Side-chain requirements for a minibinder against a photolyase-related protein

The chemical problem at this site was to cover a mixed surface, on which alanines and larger hydrophobic residues lie beside charged and amide side chains. A binder must exclude water from the former without depriving the latter of polar partners. The target was a protein related to deoxyribodipyrimidine photolyase, from Gammaproteobacteria, and the binder was a 64-residue, two-helix miniprotein. All structures and binding effects described here were computed, and none was measured.

Target sequence: MELRLILGDQLNAAHSWFKQVDPEVIYLIAELRQETDYVVHHLQKVCAFFLAMQRFAEALQQAGHRVEYLTLDQTRDHADLTALLHHCIQQYSITRFSYQLPDEYRLDQQLVRFCDTVKDRLTVKAVDTEHFITPRDAWQHLPNHRMEFFIANSASSKRF

Starting binder: MKFSREQKKKIVNALFEDMFDLLEDLFEEYEDGDDEDDEEEFMEEMTEIMSIYFSIAINLMASN

Co-folded model of the target and the binder:
């Protein structure tokens, strides 16, 4: 079994991982308490990531992929991402672990250190995110009047 | 990933409904806290939320 970690800013349906259903692969998407404890993130931004992650997991499942989606309630007893990964590896008898390269430095270092602790027991692999459009680039690809339209409609109506 | 155009449309609609609900909550919080918040912080947070959902939607539409 291969465990493939998908992070909250890696919700890319066009990624090569998802082109074919592989019964030997489990995708892991998890809501972590550490994301709610960061003072640099607004609560709505954290909620935005969690809701987007839930929708993406549902989409992968509808396409036939095996997905383990873990809520805050299910991850509460794990201290951090590393503790959760050790638990999942044991639970599913994982022999291969893969992740997409994070954009954030501290998370990248956390995953590198984790992989160093397990690389003598597991095959580990880091792959490119293959973003067609990243979250930070998406704004730059929309016409200004379309952005103004979305802002005006969200302030006056929830039906769009 | 292989989605029909109809499936993509349903997923995109659900994503944008979630996005608009979050933006409405953010706008209401901005209005309630006028003395403590500034417009720059509101605009930055709104842009970040929209960027998350637009990225997912665009990549979904680009998928085969």
């Amino acid at each position: 079994m291969e465990l493939r970690l998908i992070l909250g800013d890696q919700l890319n349906a066009a990624h090569s991982w998802f082109k074919q259903v592989d019964p030997e692969v489990i995708y892991l998407i998890a809501e972590l308490r550490q994301e709610t404890d960061y003072v640099v993130h607004h609560l709505q931004k954290v909620c935005a990531f969690f809701l987007a992650m839930q929708r993406f997991a549902e989409a992968l499942q509808q396409a036939g992929h095996r997905v383990e989606y873990l809520t805050l309630d299910q991850t509460r007893d794990h201290a951090d991402l590393t503790a959760l990964l050790h638990h999942c590896i044991q639970q599913y008898s994982i022999t291969r672990f893969s992740y997409q390269l994070p954009d954030e430095y501290r998370l990248d270092q956390q995953l590198v250190r984790f992989c160093d602790t397990v690389k003598d027991r597991l095959t580990v692999k880091a792959v490119d995110t293959e973003h067609f459009i990243t979250p930070r680039d998406a704004w730059q690809h929309l016409p200004n009047h379309r952005m103004e339209f979305f802002i005006a409609n969200s302030a006056s109506s929830k039906r769009f | 990933m292989k989605f029909s155009r109809e499936q993509k449309k349903k997923i995109v609609n659900a994503l944008f409904e979630d996005m608009f609900d979050l933006l409405e909550d953010l706008f209401e919080e901005y209005e309630d806290g006028d003395d403590e918040d500034d417009e720059e912080e509101f605009m930055e947070e709104m842009t970040e939320i929209m960027s998350i959902y637009f990225s997912i939607a665009i990549n979904l539409m680009a998928s085969n």

In the starting model, the binder's first helix ran along the target helix bearing Q44, A48, R55 and A59, with a salt bridge from binder D18 to target R55. The second helix met the same target helix and also reached target I133, P135 and W139. Each variant was compared with its parent sequence, the best design at that point.

1. In this model, D25->S/A62->K appeared to leave the binder better at binding the target. On the first helix, D25 had only grazed target Q44, whereas S25 hydrogen-bonded to it. Near the C-terminus, A62 had packed against target F132, while K62 merely brushed target A14 and F132. The new hydrogen bond was a plausible, though not isolated, source of the gain. Both substitutions were carried forward.

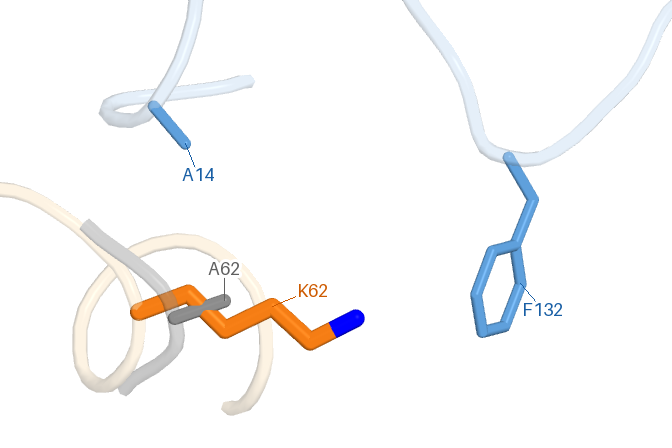
A62->K beside target A14 and F132, with the old side chain gray, the new one orange and target residues blue. These views use one predicted model apiece and draw its polar contacts as dashes; the discussion ignores those that don't recur across predictions.

2. The predicted effect of L26->T/N59->Y/L60->M on affinity was strongly detrimental. Binder L26 had rested against target H42 and Q44, N59 against target N12, and L60 against target A13. The variant could not be placed reliably, so lost hydrophobic cover and crowding by tyrosine remained conjectures.

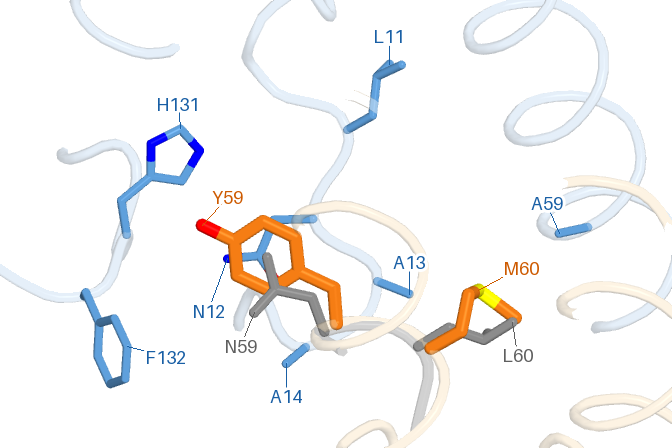
N59->Y/L60->M overlaid on the parent pose, with target L11, N12, A13, A14, A59, H131 and F132.

3. With F3->W/E48->R swapped in, the design ended up a much weaker binder in the prediction. Loop residue F3 had covered target A59 and A63, and E48 on the second helix had formed a salt bridge with target K45. The binder adopted another pose, in which neither replacement held a contact. Repulsion between arginine and lysine, or the bulk of the indole, may have been responsible.

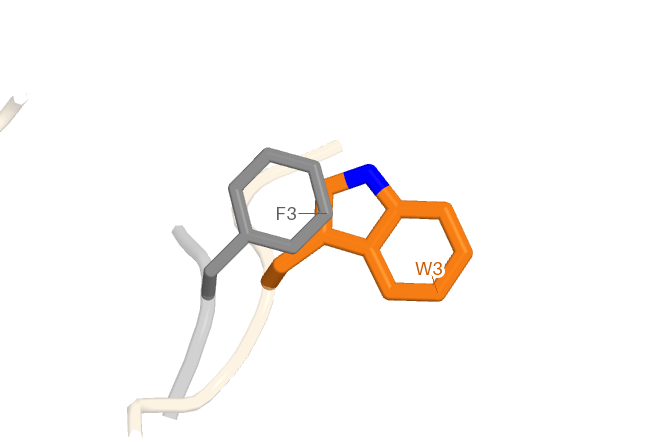
F3->W, with the parent binder overlaid on the variant's pose.

4. The computed effect of A14->K/I56->A on binding, judged against the parent sequence, was a large reduction. Binder A14 had lain against target R55, and I56 against target L11 and A52. Both positions disengaged as the pose changed. Lysine would have brought like charges together, while alanine would have removed hydrophobic packing.

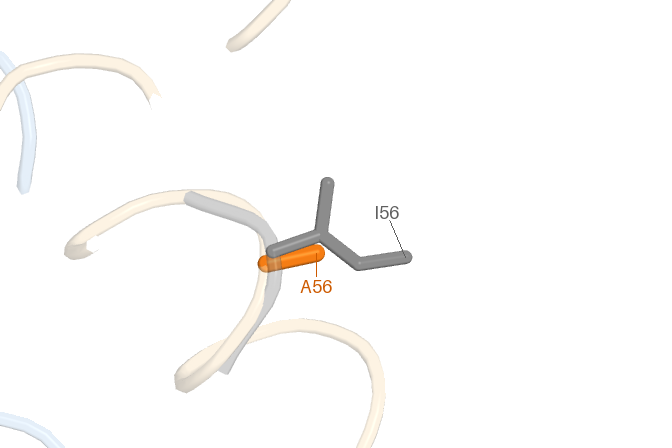
I56->A, with the parent binder overlaid on the variant's pose.

5. In this model, M1->S/A14->K/L60->F appeared to leave the binder worse at binding. The three positions lost their respective contacts with target A63, R55 and A13 in a different pose. The recurrence of A14->K cast suspicion on a positive charge beside target R55, without proving it the cause.

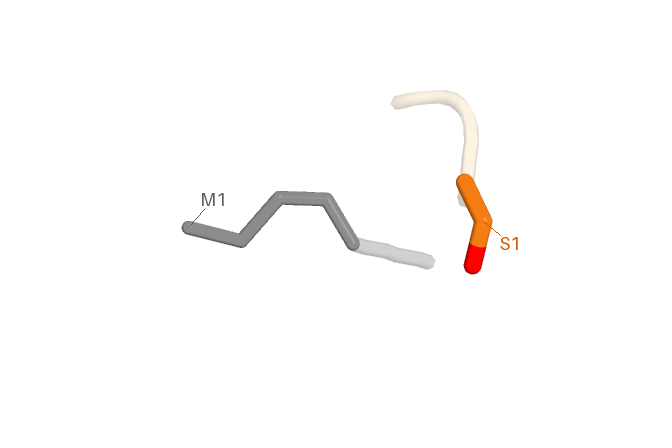
M1->S, with the parent binder overlaid on the variant's pose.

6. The expected effect of F3->Y/S63->K on affinity was highly detrimental. Y3 kept the packing against target A59 and A63 and added a hydrogen bond to the backbone of target A59. In the C-terminal loop, K63 lost the serine's contacts with target A13 and A14. Lysine may have been too long for this spot, although the tyrosine could not be cleared.

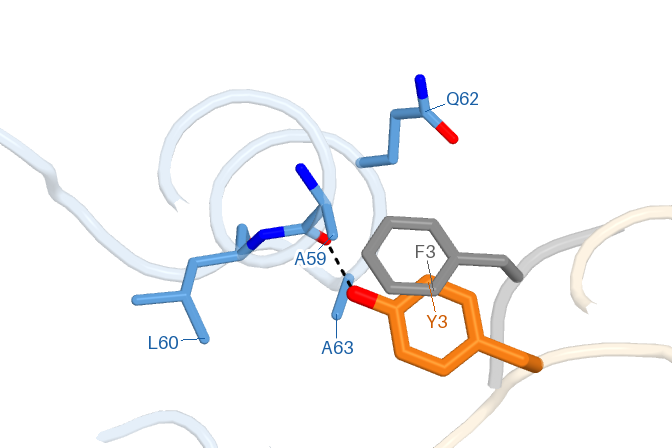
F3->Y with target A59, L60, Q62 and A63.

7. Swapping in E29->T/N59->Q gave a much weaker predicted binder. E29 had hydrogen-bonded to target H42 and Q44, but the shorter T29 reached only the latter. Q59 still touched target N12, yet the pose shifted and binder E45 also left target H42, suggesting that side-chain length mattered at one or both positions.

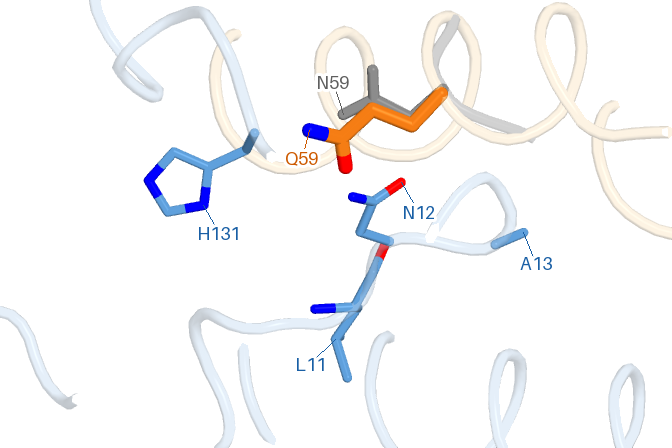
N59->Q with target L11, N12, A13 and H131, the parent binder overlaid on the variant's pose.

8. Judged against the parent sequence, the modelled effect of R5->E/Q7->I/F16->K on binding was an improvement. On the first helix, Q7 had scarcely reached target Q62, whereas I7 packed against target A59, Q62 and A63. Binder F3 gained target F18 and L60, and I11 gained target E58, although E29 lost its hydrogen bond to target H42. Positions 5 and 16 made no lasting contact before or after, so hydrophobic cover of the alanines was the likeliest explanation, though charge effects remained possible. All three substitutions were carried forward.

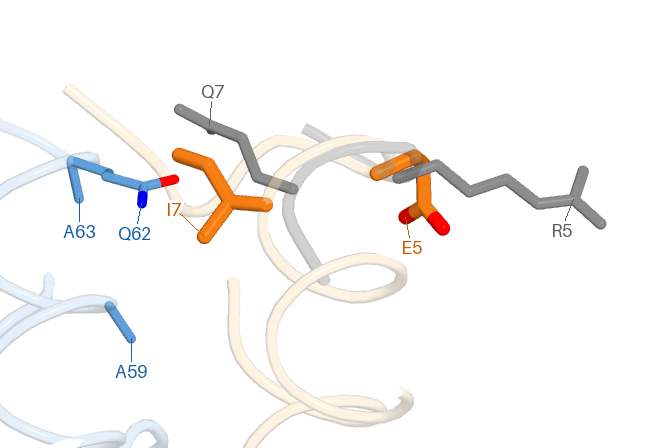
Q7->I/R5->E with target A59, Q62 and A63, the parent binder overlaid on the variant's pose.

9. In this model, F3->I/S51->F appeared to leave the binder far worse at binding. F3 had spanned target A13, F18, A59, L60 and A63, of which I3 retained only A59 and A63, and binder I7 lost its hold on those two. On the second helix, F51 touched target P135 and L142 but gave up the serine's hydrogen bond to the proline backbone. An underfilled pocket and the missing bond could each have contributed.

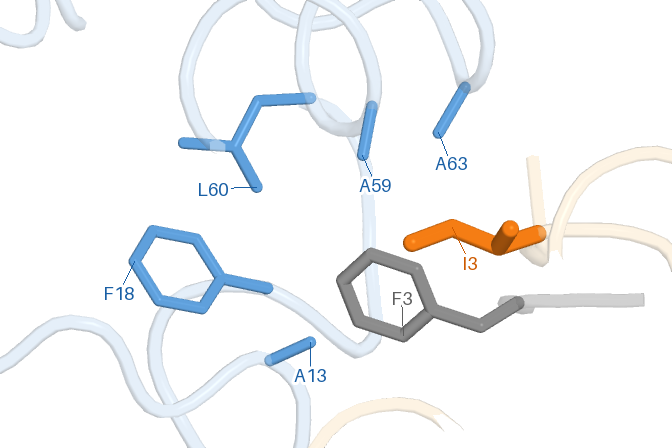
F3->I with target A13, F18, A59, L60 and A63.

10. The predicted effect of D21->E/F54->H on affinity was severely detrimental. D21 had made no stable contact, whereas F54 had packed against target L142. No dependable pose emerged, but a polar imidazole in hydrophobic surroundings seemed the more probable liability.

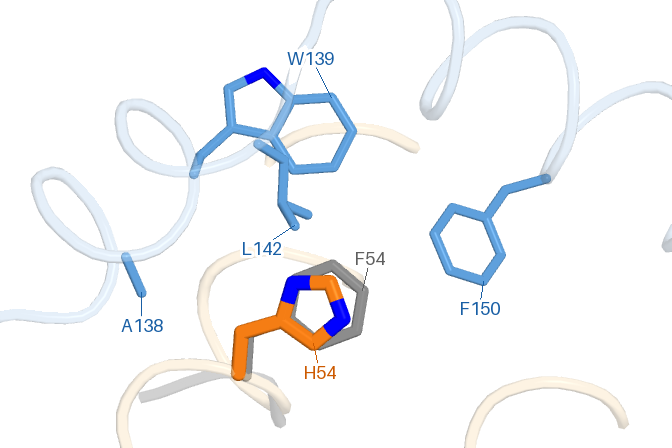
F54->H overlaid on the parent pose, with target A138, W139, L142 and F150.

11. With M1->R/E48->D/Y53->L swapped in, the design was predicted to bind much more weakly. M1 had touched target A63, E48 had paired with target K45, and Y53 had covered target A48 and A52 while hydrogen-bonding to the backbone of the former. The variant's placement was uncertain, but the shorter side chains at 48 and 53 may have failed to reach their partners.

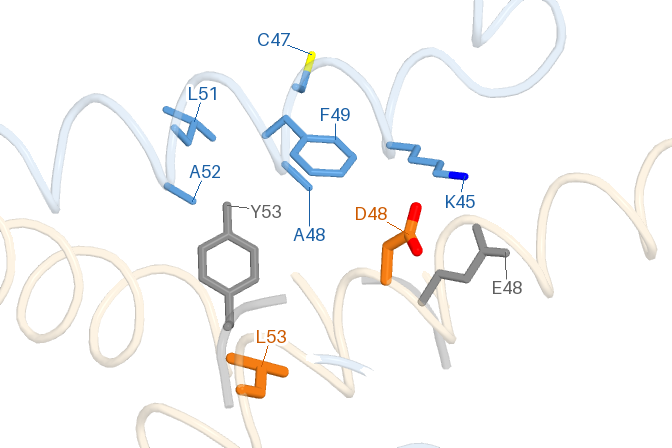
Y53->L/E48->D overlaid on the parent pose, with target K45, C47, A48, F49, L51 and A52.

12. The computed effect of Y53->F/S63->A on binding, relative to the parent sequence, was an improvement. Without the hydroxyl, F53 lost the backbone hydrogen bond but stayed on target A48 and exchanged target A52 for L51. Binder I52 also gained target A48, while binder A63 kept only target A13. A wholly nonpolar ring may have suited this patch better, although the two substitutions were not separated. Both were carried forward.

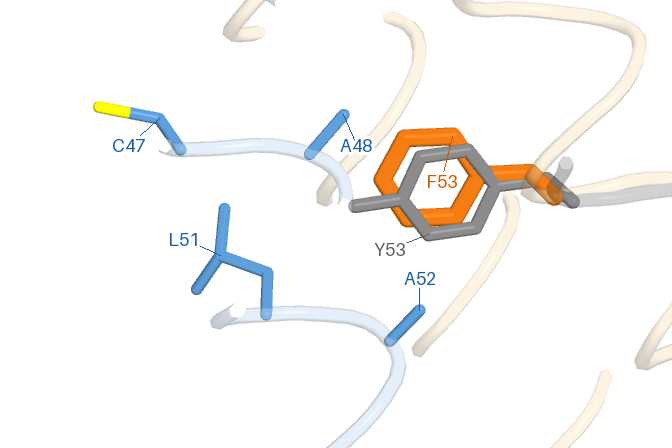
Y53->F with target C47, A48, L51 and A52.

13. In this model, L22->F/E48->K/I58->T appeared to leave the binder far worse at binding, with no credible pose. L22 had fitted against target C47, A48 and L51, and I58 against target I133. As in variants 3 and 11, the glutamate paired with target K45 was replaced, but crowding at 22 or added polarity at 58 could also have mattered.

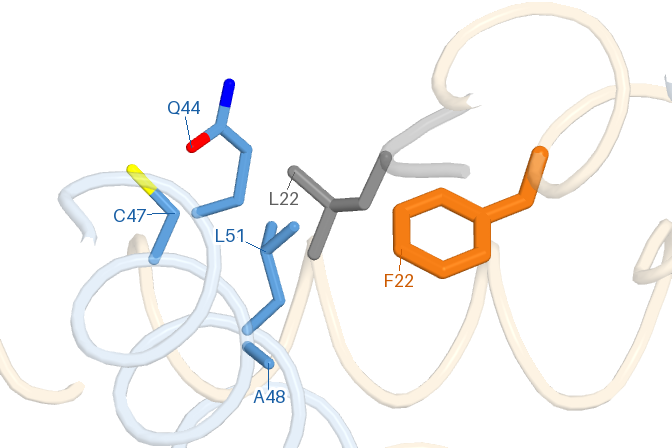
L22->F overlaid on the parent pose, with target Q44, C47, A48 and L51.

14. The expected effect of I49->D/I52->V on affinity was strongly detrimental. In the middle of the second helix, I49 had covered target Q44 and A48, and I52 target A48 and F49. The complex could not be modelled with confidence. Burying a carboxylate was probably costly, and valine offered less packing surface.

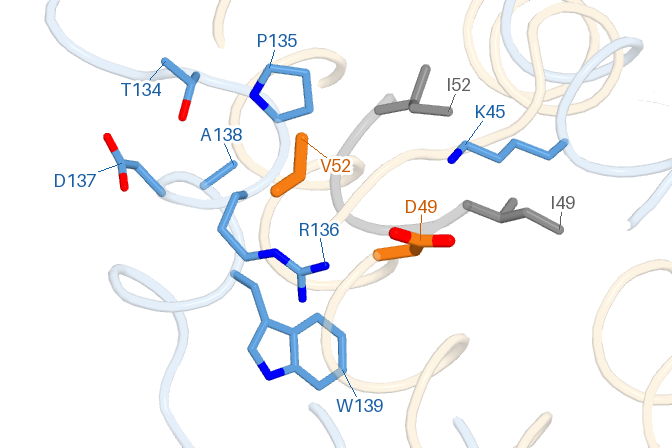
I52->V/I49->D overlaid on the parent pose, with target K45, T134, P135, R136, D137, A138 and W139.

15. Swapping in K10->S/I49->Q/K62->Y produced a much weaker predicted binder that lacked a reliable pose. K10 had lain against target Q62, and K62 had only skimmed target I133. A second poor result with a polar residue at 49 suggested that the surface at target Q44 and A48 preferred a hydrophobic partner.

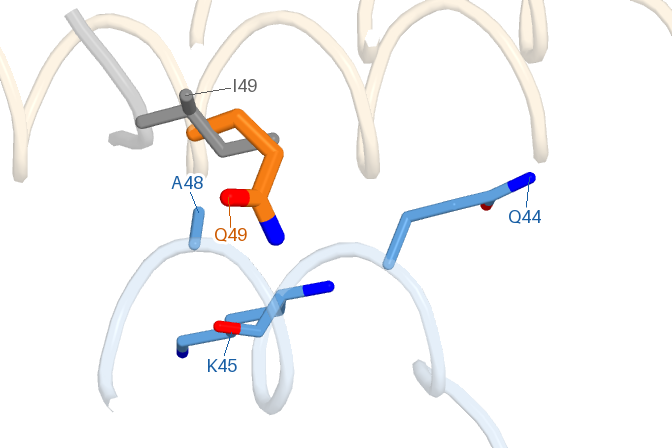
I49->Q with target Q44, K45 and A48.

16. Judged against the parent sequence, the modelled effect of F20->M/M46->K on binding was neutral. F20 had touched target F150, and M46 target I151. Both replacements met target F160 instead, with K46 hydrogen-bonding to its backbone. Binder L23 also moved to target F160, while F27 and M43 lost target A155 and I151, respectively. Gains and losses apparently balanced, and the parent sequence was kept.

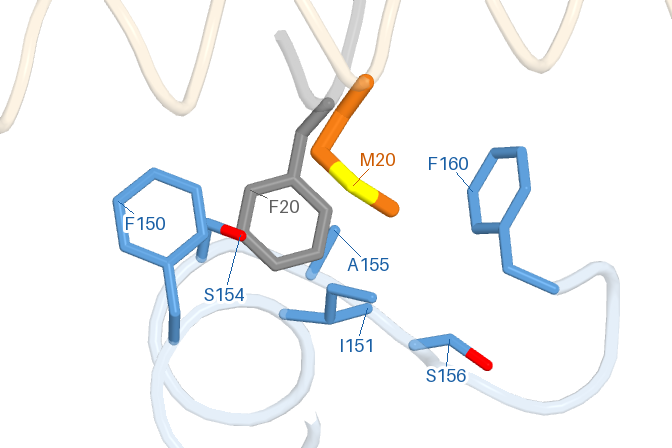
F20->M with target F150, I151, S154, A155, S156 and F160.

17. In this model, M1->Y/E31->W/F53->W appeared to leave the binder far worse at binding. M1 had contacted target A63, E31 had formed a salt bridge with target R159, and F53 had sat against target A48 and L51. Without a trustworthy pose, loss of the ion pair could not be distinguished from crowding by the larger rings.

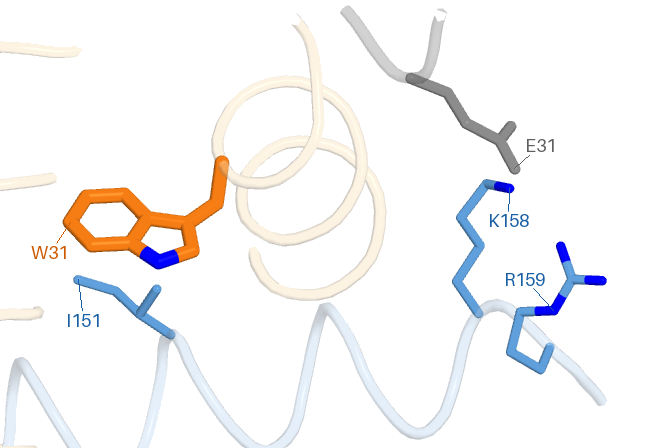
E31->W overlaid on the parent pose, with target I151, K158 and R159.

18. Essentially no effect on affinity was expected from K10->S/S55->A. S10 lost the contact with target Q62. A55 gave up a hydrogen bond to the backbone of target I133 but packed against target T134 as well as P135. Binder I52 gained target P135, while F27 and N59 lost target A155 and N12, respectively. The new packing may have offset the losses, and neither substitution was retained.

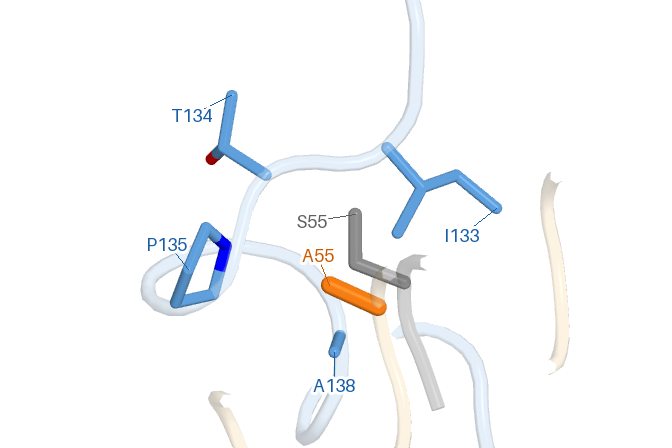
S55->A with target I133, T134, P135 and A138.

The best design overall was variant 12, which carried R5->E/Q7->I/F16->K/D25->S/Y53->F/A62->K/S63->A. It had a confidently modelled interface and was predicted to bind far better than the starting binder.

Final binder: MKFSEEIKKKIVNALKEDMFDLLESLFEEYEDGDDEDDEEEFMEEMTEIMSIFFSIAINLMKAN

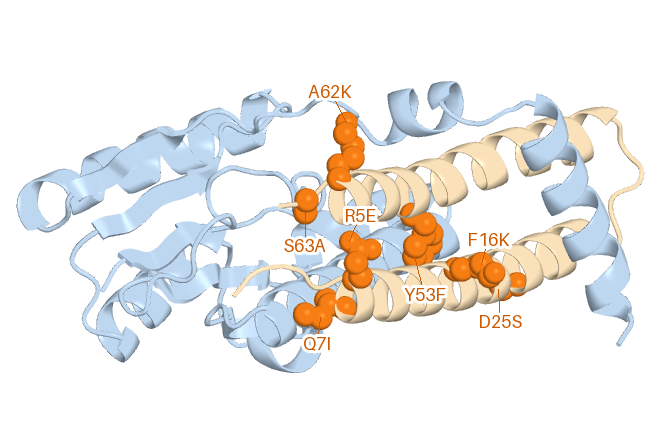
The final complex, with the target pale blue, the binder pale orange and side chains that differ from the start as orange spheres.

The predictions favored hydrophobic cover along the target's alanine-rich helix, although the combined substitutions left each individual preference an inference. Binder F3, I7 and I11 covered the region around target A59 and A63, while binder L22, I49, I52 and F53 surrounded target A48. Binder M50 and F54 extended this surface toward target W139, L142 and M147. Phenylalanine was favored at 3, 53 and 54, and aliphatic side chains at the other positions.

Around this core, the favored design paired binder D18, E31 and E48 with target R55, R159 and K45, respectively, and offered S25 and E29 as hydrogen-bond partners to target Q44. Binder positions 14, 51 and 63 appeared to suit small residues, whereas 10, 20, 46 and 55 tolerated the changes tried. The predictions argued against positive charge facing target K45 or R55, polar groups at binder 49 or 54, and either tryptophan or an aliphatic residue in place of the rings at binder 3 and 53.